Mutating an antibody Fv against a sigma-70 region 4 protein

The target is an RNA polymerase sigma-70 region 4 domain-containing protein from Lysinibacillus: MKNKRELDKRVERYLKLYPYINKEKIGTLTKDQLIAICINEILNIMPEKEVNFIKYRYFKEWTIEKIAREMSYSTQMIYVIRKKALNKIYYGISHLIK

The starting Fv, with VH and VL each numbered sequentially: VH: EVQLQQSGPELVQPGASVKISCKTSGYTFTDYQMHWVKQSHGKSLEWIGGIDTEEGEASYKQSFKDKATLTVDKSSSTAYMELNSLTSEDSAVYYCATDDFDYWGQGTLVTVSA VL: DILLTQSPAILSVSPGERVSFSCRASQSVWNNLHWFQQRINGSPRLLIEYANRLESGIPSRFSGSGSGTDFTLTINSVESEDIADYYCQQTETEVLTFGSGTKLEIK

A model of the two together, with the target as the first chain:
């Protein structure tokens, strides 16, 4: 399961779960909790545009064109932001999702 | 397996239009942007534009805004590029490519005869 | 638009030699620089993503380095199948651009 498209889907699934997972570091953490905590740390250091993209795309489940309208960018610019954001998340959690 | 299959070569007269197709399989078409790239003989690759496959909005490099029109057909998982008002400078190989450029079509040769 | 300048235009080396390809950006692209191989009559093939991340299925003799404006693709020990044109591409900005290319020839 090392196909890039399969890895993209796995990263996206964890981003969709992120808002619903308790991220407090209490006791023994599940794998899902460790991943969510790692995502939280990555989001705290990402550029605001990329954080907003993650929130709109995965937490609010907006379409790319709606995100573009709300952020006042072209859809191409949203795809540029998307690529940067997902790359940072994937690289930061890849050791946990293998 | 992800595959991008482009329509065959075109030999056309100056002033005509051509529509190139890019049929995809092996992934969810609407999840990813599609790019189009031009390569003139002996020259580098030039990005033409990209299209959002879910809702169909296209973005273009400025020099192609009046030359190219990008569309999609979600029911057939196919992207299209139409080139209008063809001149000899439009003679090239044209590629479709996925959002991260990890998969490319085989290319479509367009030849504009004098 | 960001200009990507590749040098030299042609590299000619013997099998087994180490070769390096240069790509320079007109402004910083951070690590948003990618490398492609194109063999004669073939489509471009992604080799390196994000300056130094080797794409799945690409031989380990390929590597990438650099950040900002200066980037290098390296083939540690060139093989005959590596005869191709090599391109860099940036995805930092809205308008995507490719480098001018370097042709690799094997003596």
């Amino acid at each position: 399961m090392k196909n890039k498209r399969e890895l993209d889907k796995r990263v996206e699934r964890y981003l969709k779960l992120y808002p619903y997972i308790n991220k407090e570091k209490i006791g023994t953490l599940t794998k899902d909790q460790l991943i969510a905590i790692c995502i939280n740390e990555i989001l705290n250091i990402m550029p605001e545009k990329e954080v907003n993209f993650i929130k709109y795309r995965y937490f609010k489940e907006w379409t790319i064109e709606k995100i573009a309208r709300e952020m006042s960018y072209s859809t191409q610019m949203i795809y540029v932001i998307r690529k940067k954001a997902l790359n940072k998340i994937y690289y930061g959690i890849s050791h946990l999702i293998k | 397996e992800v595959q991008l299959q482009q329509s065959g070569p075109e030999l056309v007269q100056p002033g005509a239009s051509v529509k190139i197709s890019c049929k995809t399989s092996g992934y969810t078409f609407t999840d990813y942007q599609m790019h189009w790239v031009k390569q003139s003989h002996g020259k580098s690759l030039e990005w033409i534009g990209g299209i959002d496959t879910e809702e169909g909005e296209a973005s273009y490099k400025q020099s192609f805004k009046d030359k190219a029109t990008l569309t999609v057909d979600k029911s057939s998982s196919t992207a299209y590029m139409e080139l209008n008002s063809l001149t000899s400078e439009d003679s090239a190989v044209y590629y479709c490519a996925t959002d991260d450029f990890d998969y490319w079509g085989q290319g479509t040769l367009v030849t504009v005869s004098a | 638009d960001i200009l990507l300048t590749q040098s030299p235009a042609i590299l000619s080396v013997s099998p087994g030699e180490r070769v390096s390809f240069s790509c320079r950006a007109s402004q910083s692209v951070w690590n948003n620089l990618h490398w492609f191989q194109q063999r004669i009559n073939g489509s471009p093939r992604l080799l390196i993503e994000y300056a130094n991340r080797l794409e799945s299925g690409i031989p380990s003799r390929f590597s990438g380095s650099g950040s900002g404006t200066d980037f290098t693709l390296t083939i540690n020990s060139v093989e005959s199948e590596d005869i191709a044109d090599y391109y860099c591409q940036q995805t930092e900005t809205e308008v995507l651009t490719f480098g001018s290319g370097t042709k690799l020839e094997i003596k």

All structures and outcomes here come from computer prediction, and none is a laboratory measurement.

Problem: What do VH E55Y and VH S59D in CDR-H2, with VL T91V in CDR-L3, do to the starting design?

Solution: The modelled interaction gets weaker, so the start remains the baseline. VH Y55 loses glutamate's hydrogen bond to the target's T63 (residues without VH or VL are the target's). VH D59 gives up serine's bond to T75, VL V91 leaves K83, and VH E54 loses its salt bridge to R57. These losses may outweigh the reduced charge repulsion near E65.

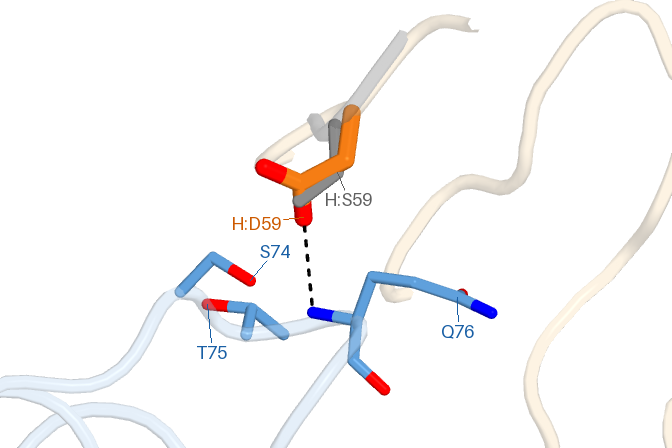
VH S59D near S74, T75 and Q76, with the old side chain gray, the new one orange and target residues blue. Only one of the repeated predictions is pictured each time, with dashes for its possible hydrogen bonds; some don't hold up in repeat predictions, and the text doesn't count them.

Problem: How does the baseline respond to VH Y32I in CDR-H1, plus VH D52E and VH E55D in CDR-H2?

Solution: Computed binding goes down sharply, and the mutations are dropped. The Fv shifts position. VH I32 lacks tyrosine's contact with R5, VH E52 hydrogen-bonds to S74 instead of Y79, and VH D55 has no stable partner. Both CDR-H2 swaps preserve charge, so side-chain length may matter here.

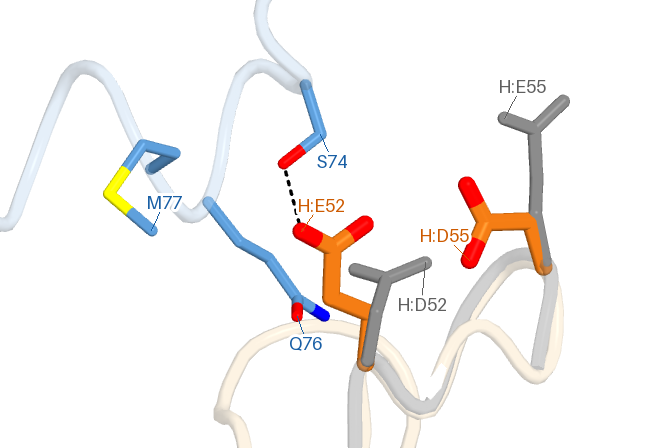
VH D52E and VH E55D near S74, Q76 and M77, with the old binder overlaid on the new pose.

Problem: What follows from VH E55N and VH E57K in CDR-H2, with VL R53E in CDR-L2?

Solution: Predicted affinity is much lower, and the baseline stands. A lysine near E65 might look complementary, but the pose moves and VH K57 finds no lasting contact, losing glutamate's backbone hydrogen bond to E65. VH N55 leaves T63, and VL E53 lacks arginine's bond to N87.

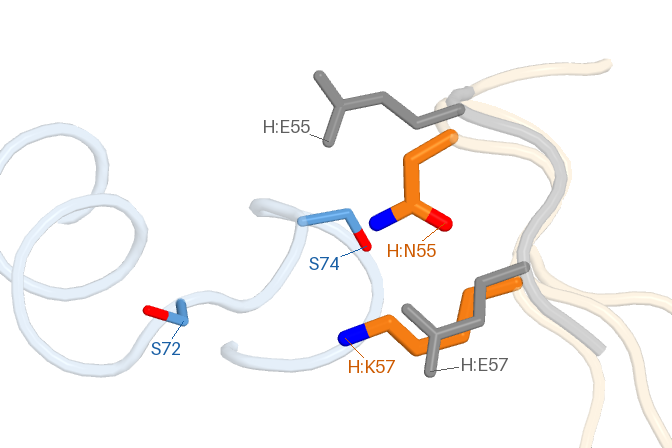
VH E55N and VH E57K near S72 and S74, with the old binder overlaid on the new pose.

Problem: What is the effect of VH T98I and VH D99E in CDR-H3, alongside VL N32Y in CDR-L1?

Solution: The predicted effect is positive, and this variant becomes the baseline. VH E99 keeps the salt bridge to R82 and lies against Y79, though it lets go of R5. VL Y32 retains the K84 contact and adds a hydrogen bond to K88. The longer reach of these side chains may compensate for VH I98 losing threonine's bond to R5.

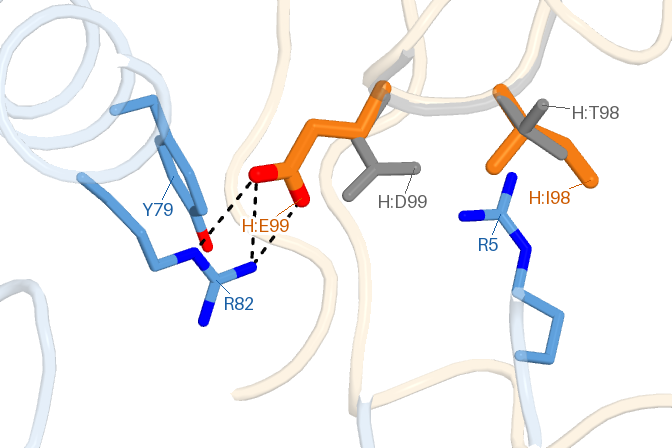
VH D99E and VH T98I with R5, Y79 and R82.

Problem: How do VH Q33W in CDR-H1 and VH D52L in CDR-H2 fare?

Solution: The modelled interaction gets much weaker, and neither is kept. The Fv cannot be placed reliably, so its new contacts are unknown. VH Q33 hydrogen-bonded to Q76 and VH D52 to Y79. Bulky, hydrophobic replacements may crowd this patch and leave its polar groups unpaired.

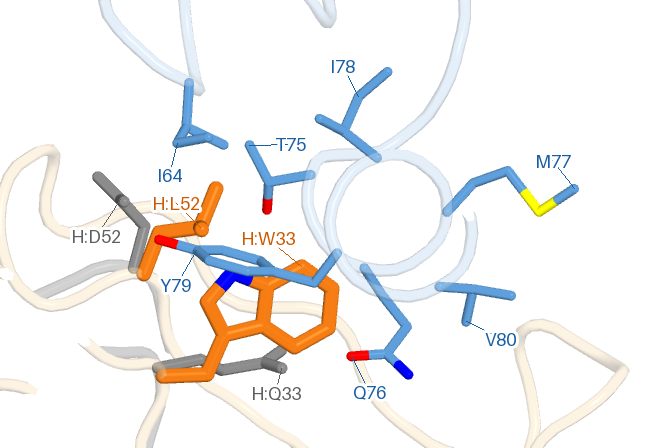
VH D52L and VH Q33W near T75, Q76 and Y79, with the variant overlaid on the earlier design's pose.

Problem: What happens with VH S59T, VH I98V and, in CDR-L3, VL L96D?

Solution: Computed binding goes down steeply, leaving the baseline unchanged. VH T59 loses the hydrogen bond to T75, VH G56 and VH E57 lose their backbone bonds to E65, and VL E49 parts from K83. VH V98 and VL D96 only graze the target, like their predecessors. Placing an unpaired charge where leucine sat may add to the cost.

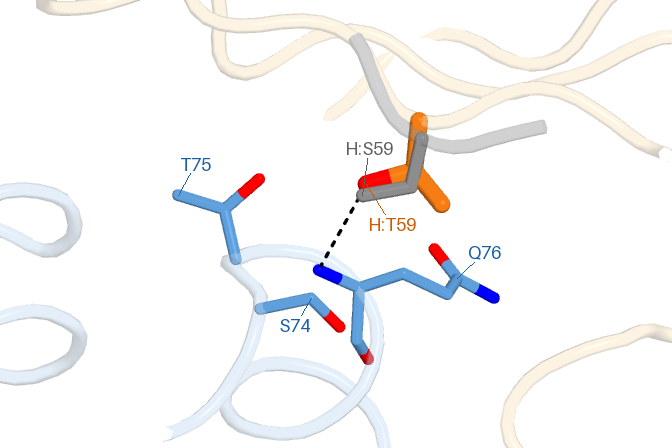
VH S59T beside S74, T75 and Q76.

Problem: Where do VH S59Q, VL H34E in CDR-L1 and VL E94V in CDR-L3 lead?

Solution: Predicted affinity is lower, so the set is discarded. VL E34 gains a salt bridge to K83, but VL V94 cannot make glutamate's hydrogen bond to S74, and VH Q59 loses serine's bonds to T75 and the Q76 backbone. VH D31 also parts from K9. The new charge pair apparently does not repay these losses.

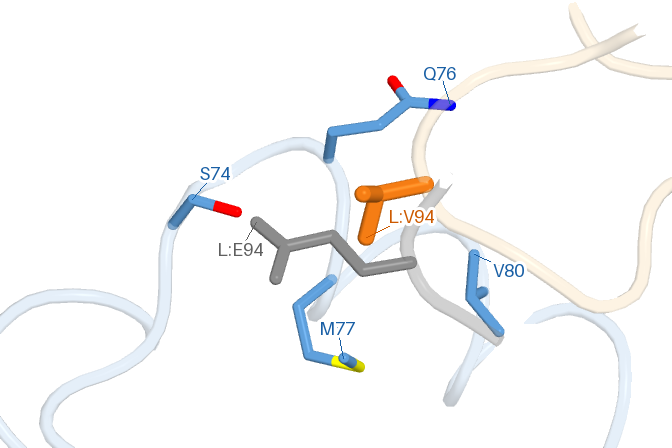
VL E94V among S74, Q76, M77 and V80.

Problem: What comes of combining VH E55G, VH I98T and VL L96F?

Solution: The modelled interaction gets stronger, and all three enter the baseline. VH G55 gives up the T63 contact but removes a negative charge beside E65, and VH D52 no longer crowds that acid either. Restoring VH T98 brings back the hydrogen bond to R5. VL F96 rests on V80, a hydrophobic partner, whereas leucine only brushed Q76. Any of these could contribute.

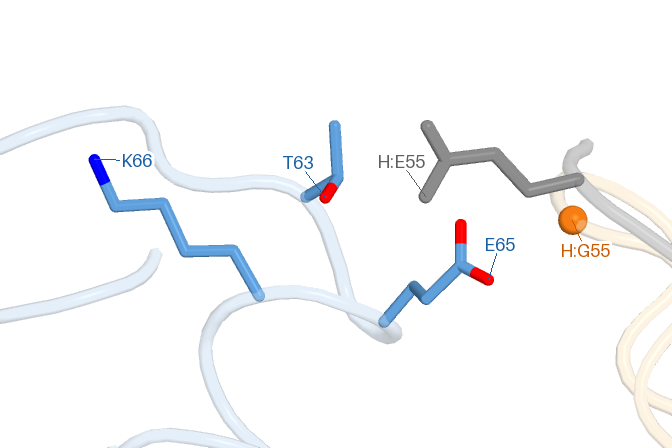
VH E55G near T63, E65 and K66.

Problem: How does predicted binding respond to VH Y32F in CDR-H1 and VH G50N in CDR-H2?

Solution: The predicted effect is strongly negative, and both are set aside. VH F32 still touches R5, but lacks the hydroxyl that lets tyrosine hydrogen-bond to D8 in the baseline. VH N50 gains a bond to Q76 while VH Q33 loses its own, so that may be merely an exchange.

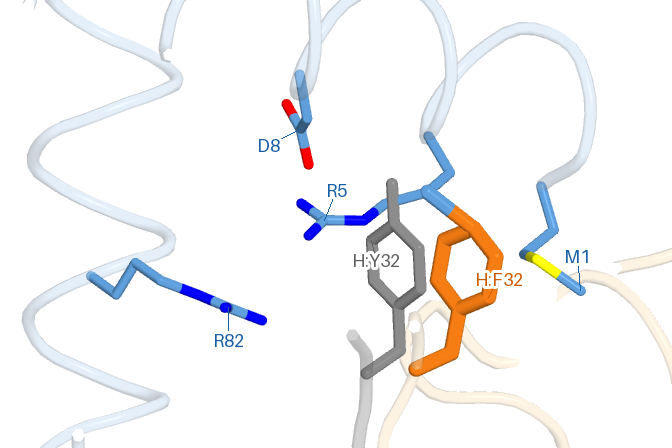
VH Y32F with M1, R5, D8 and R82.

Problem: What do VL E55W and VL S56M in CDR-L2 do together with VL T91K?

Solution: Computed binding goes down, and the baseline stays. VL W55 leans on K4 where glutamate formed a salt bridge, and VH D102 and VL E49 lose their bridges to K4 as well. VL M56 touches N3 instead of M1, while VL K91 brings positive charge near K84. The lost pairing around K4 is a plausible cause.

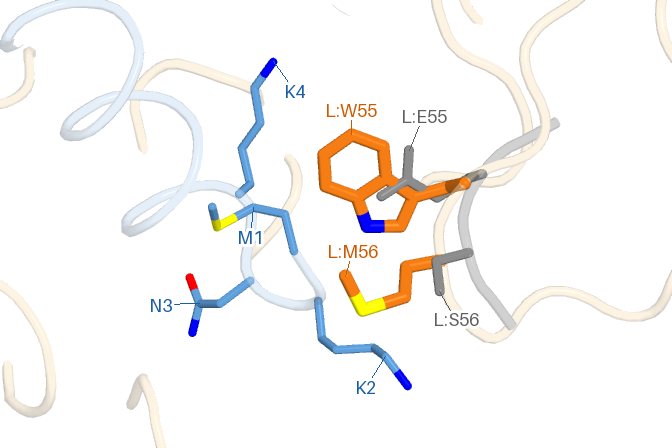
VL S56M and VL E55W beside M1, K2, N3 and K4.

Problem: What results from VH Q33S in CDR-H1 and VL Y32W in CDR-L1?

Solution: Predicted affinity is higher, making this the new baseline. VL W32 trades tyrosine's hydrogen bond to K88 for broader contact across K83, K84 and N87. A large ring plausibly suits the long hydrocarbon stems of lysines. VH S33 stays against Y79 without glutamine's bond to Q76, and VH E57 gains a bond to T75.

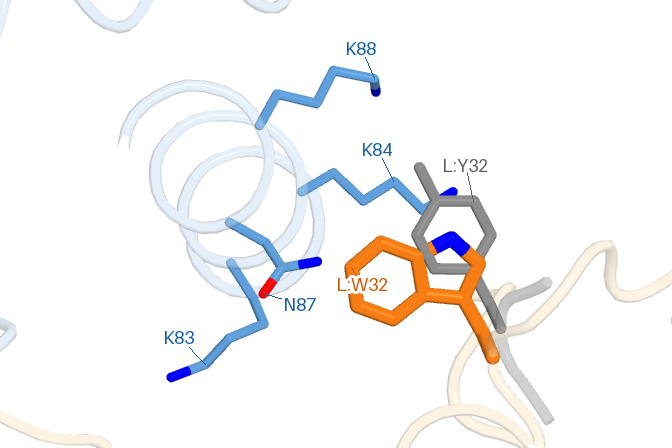
VL Y32W with K83, K84, N87 and K88.

Problem: How does the design take VH D31F and VH S33N in CDR-H1, plus VH G55H?

Solution: The modelled interaction gets far weaker, and none is carried forward. VH F31 lies against R5 and K9 but loses aspartate's salt bridge to K9 and the backbone bond to R82. The pose shifts, VH N33 scarcely reaches Y79, and VH Y32 leaves D8. VH H55, like glycine, only skims E65.

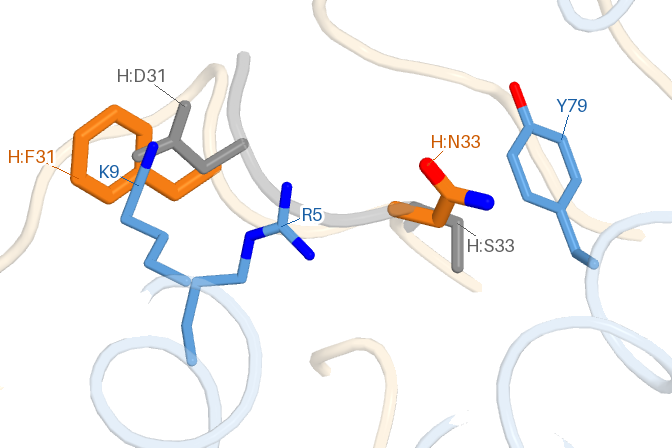
VH D31F and VH S33N near R5, K9 and Y79, with the old binder overlaid on the new pose.

Problem: What is the outcome of VH Y27F in CDR-H1, VL S56T and VL F96E?

Solution: Computed binding goes down greatly, with no dependable pose, so the baseline holds. VH Y27 previously touched R5, and VL S56 grazed M1. The most drastic swap puts a charge where VL F96 met V80. That makes it a suspect, as VL L96D was, although the contacts cannot confirm this.

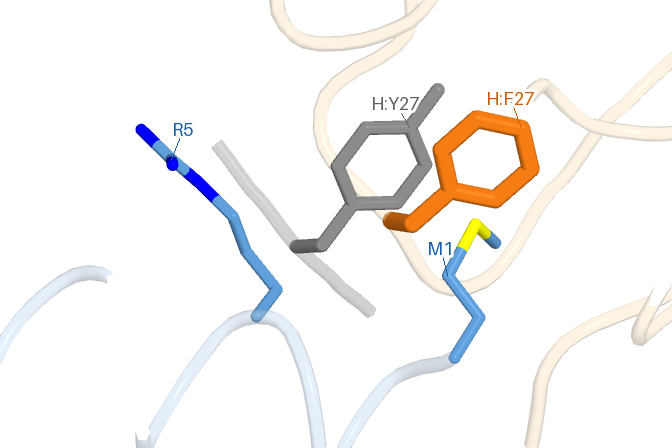
VH Y27F beside M1 and R5.

Problem: What about VH T53N in CDR-H2, VH Y103A in CDR-H3 and VL T93I in CDR-L3?

Solution: The predicted effect is heavily negative, and the variant is dropped. VH A103 loses tyrosine's contact with R5, probably because it is too short. Both replaced threonines had only glancing contacts, and their successors add little. Elsewhere, VH W47 leaves Q76, and the acidic VH D52 and VH E57 move close to E65.

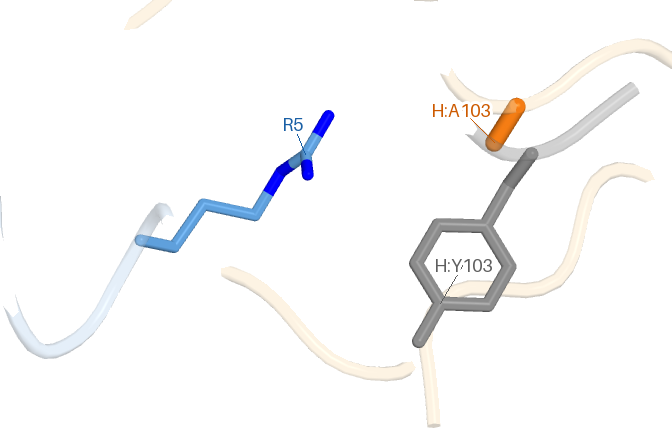
VH Y103A near R5.

Problem: How does CDR-H1 perform with VH Y27N and VH Y32K?

Solution: Predicted affinity is far lower, so both tyrosines stay. Neither replacement keeps the contact with R5. VH K32 does not pair with D8 despite its opposite charge, making a backbone hydrogen bond to Y79 instead. Aromatic rings seem better suited to flanking this arginine.

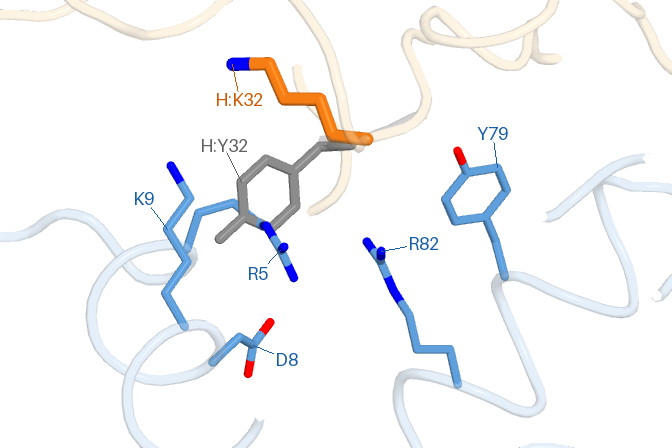
VH Y32K among R5, D8, K9, Y79 and R82.

Problem: What do VH T53I and VL E94N bring?

Solution: The modelled interaction gets considerably weaker, and the pair is not adopted. No trustworthy pose emerges. In the baseline, VH T53 just brushes Y79, while VL E94 touches M77 and hydrogen-bonds to Q76 through the backbone. Those contacts do not explain so large a fall.

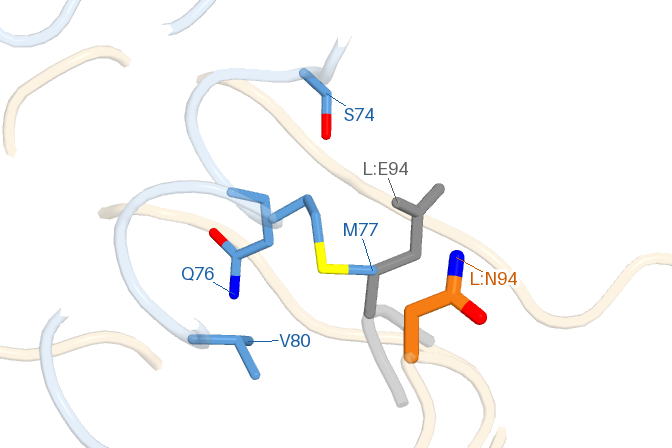
VL E94N near S74, Q76, M77 and V80.

Problem: How do VH Y27I, VH S33A and VH G50A compare with the baseline?

Solution: Computed binding goes down, and the baseline is retained. Each new residue keeps its predecessor's partner: R5, Y79 and, faintly, Q76, respectively. The cost may be indirect, since VH Y32 loses its hydrogen bond to D8 and VH E57 its bond to the T75 backbone.

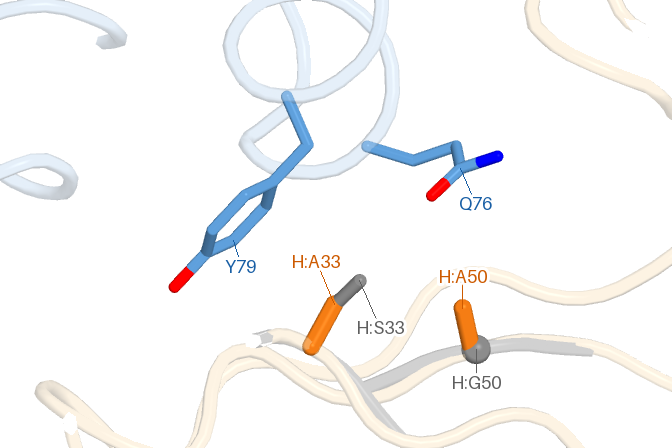
VH S33A and VH G50A beside Q76 and Y79.

Problem: What happens with VH D52T and the framework mutation VL E49N?

Solution: Predicted affinity is much lower, and neither is kept. VH T52 hydrogen-bonds to E65 instead of Y79 and loses contact with I64. Neutral VL N49 cannot keep glutamate's salt bridge to K4, and VH Y32 again parts from D8.

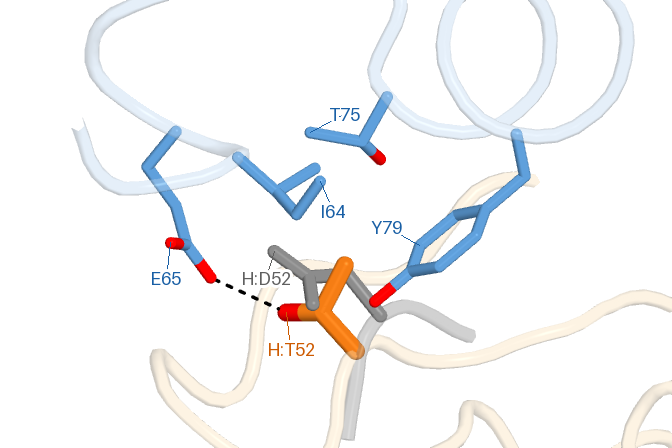
VH D52T with I64, E65, T75 and Y79.

The best design comes from trial 11, with far higher predicted affinity than the start and a confidently modelled interface. It carries VH Q33S, VH E55G, VH D99E, VL N32W and VL L96F: VH: EVQLQQSGPELVQPGASVKISCKTSGYTFTDYSMHWVKQSHGKSLEWIGGIDTEGGEASYKQSFKDKATLTVDKSSSTAYMELNSLTSEDSAVYYCATEDFDYWGQGTLVTVSA VL: DILLTQSPAILSVSPGERVSFSCRASQSVWNWLHWFQQRINGSPRLLIEYANRLESGIPSRFSGSGSGTDFTLTINSVESEDIADYYCQQTETEVFTFGSGTKLEIK

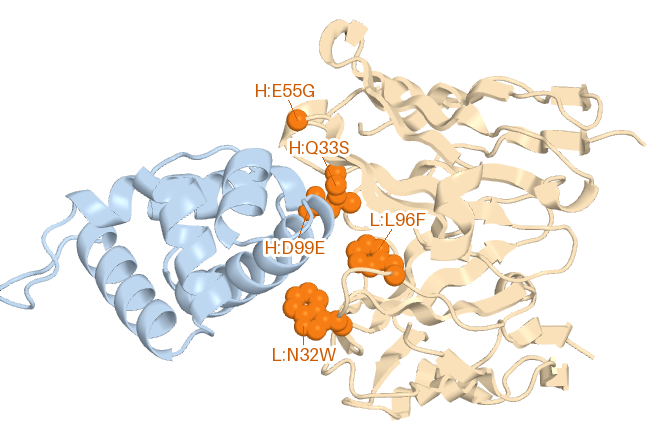
The final complex, with the target pale blue, the binder pale orange and side chains that differ from the start as orange spheres.

Every trial combines mutations, so the lessons for single positions are inferences. The predictions favor acids facing the target's basic residues: VH D31 at K9, VH E54 at R57, VH E99 at R82 and K83, VL E92 at K84, and VH D102, VL E49 and VL E55 at K4. They favor tyrosines at VH 27, 32 and 103 around R5, with VH T98 hydrogen-bonding to that arginine and VH Y32 to D8. Aromatics also appear to suit the K83, K84 and N87 patch (VL W32) and V80 (VL F96).

Around T75, Q76 and Y79, the predictions favor compact polar residues at VH S33, VH D52 and VH S59, with VL E94 beside M77 and glycine at VH 55 near E65. They disfavor an acid at VL 96, bulk at VH 33, replacing VH Y32 or VH D52, and giving up salt bridges to K4 or K9.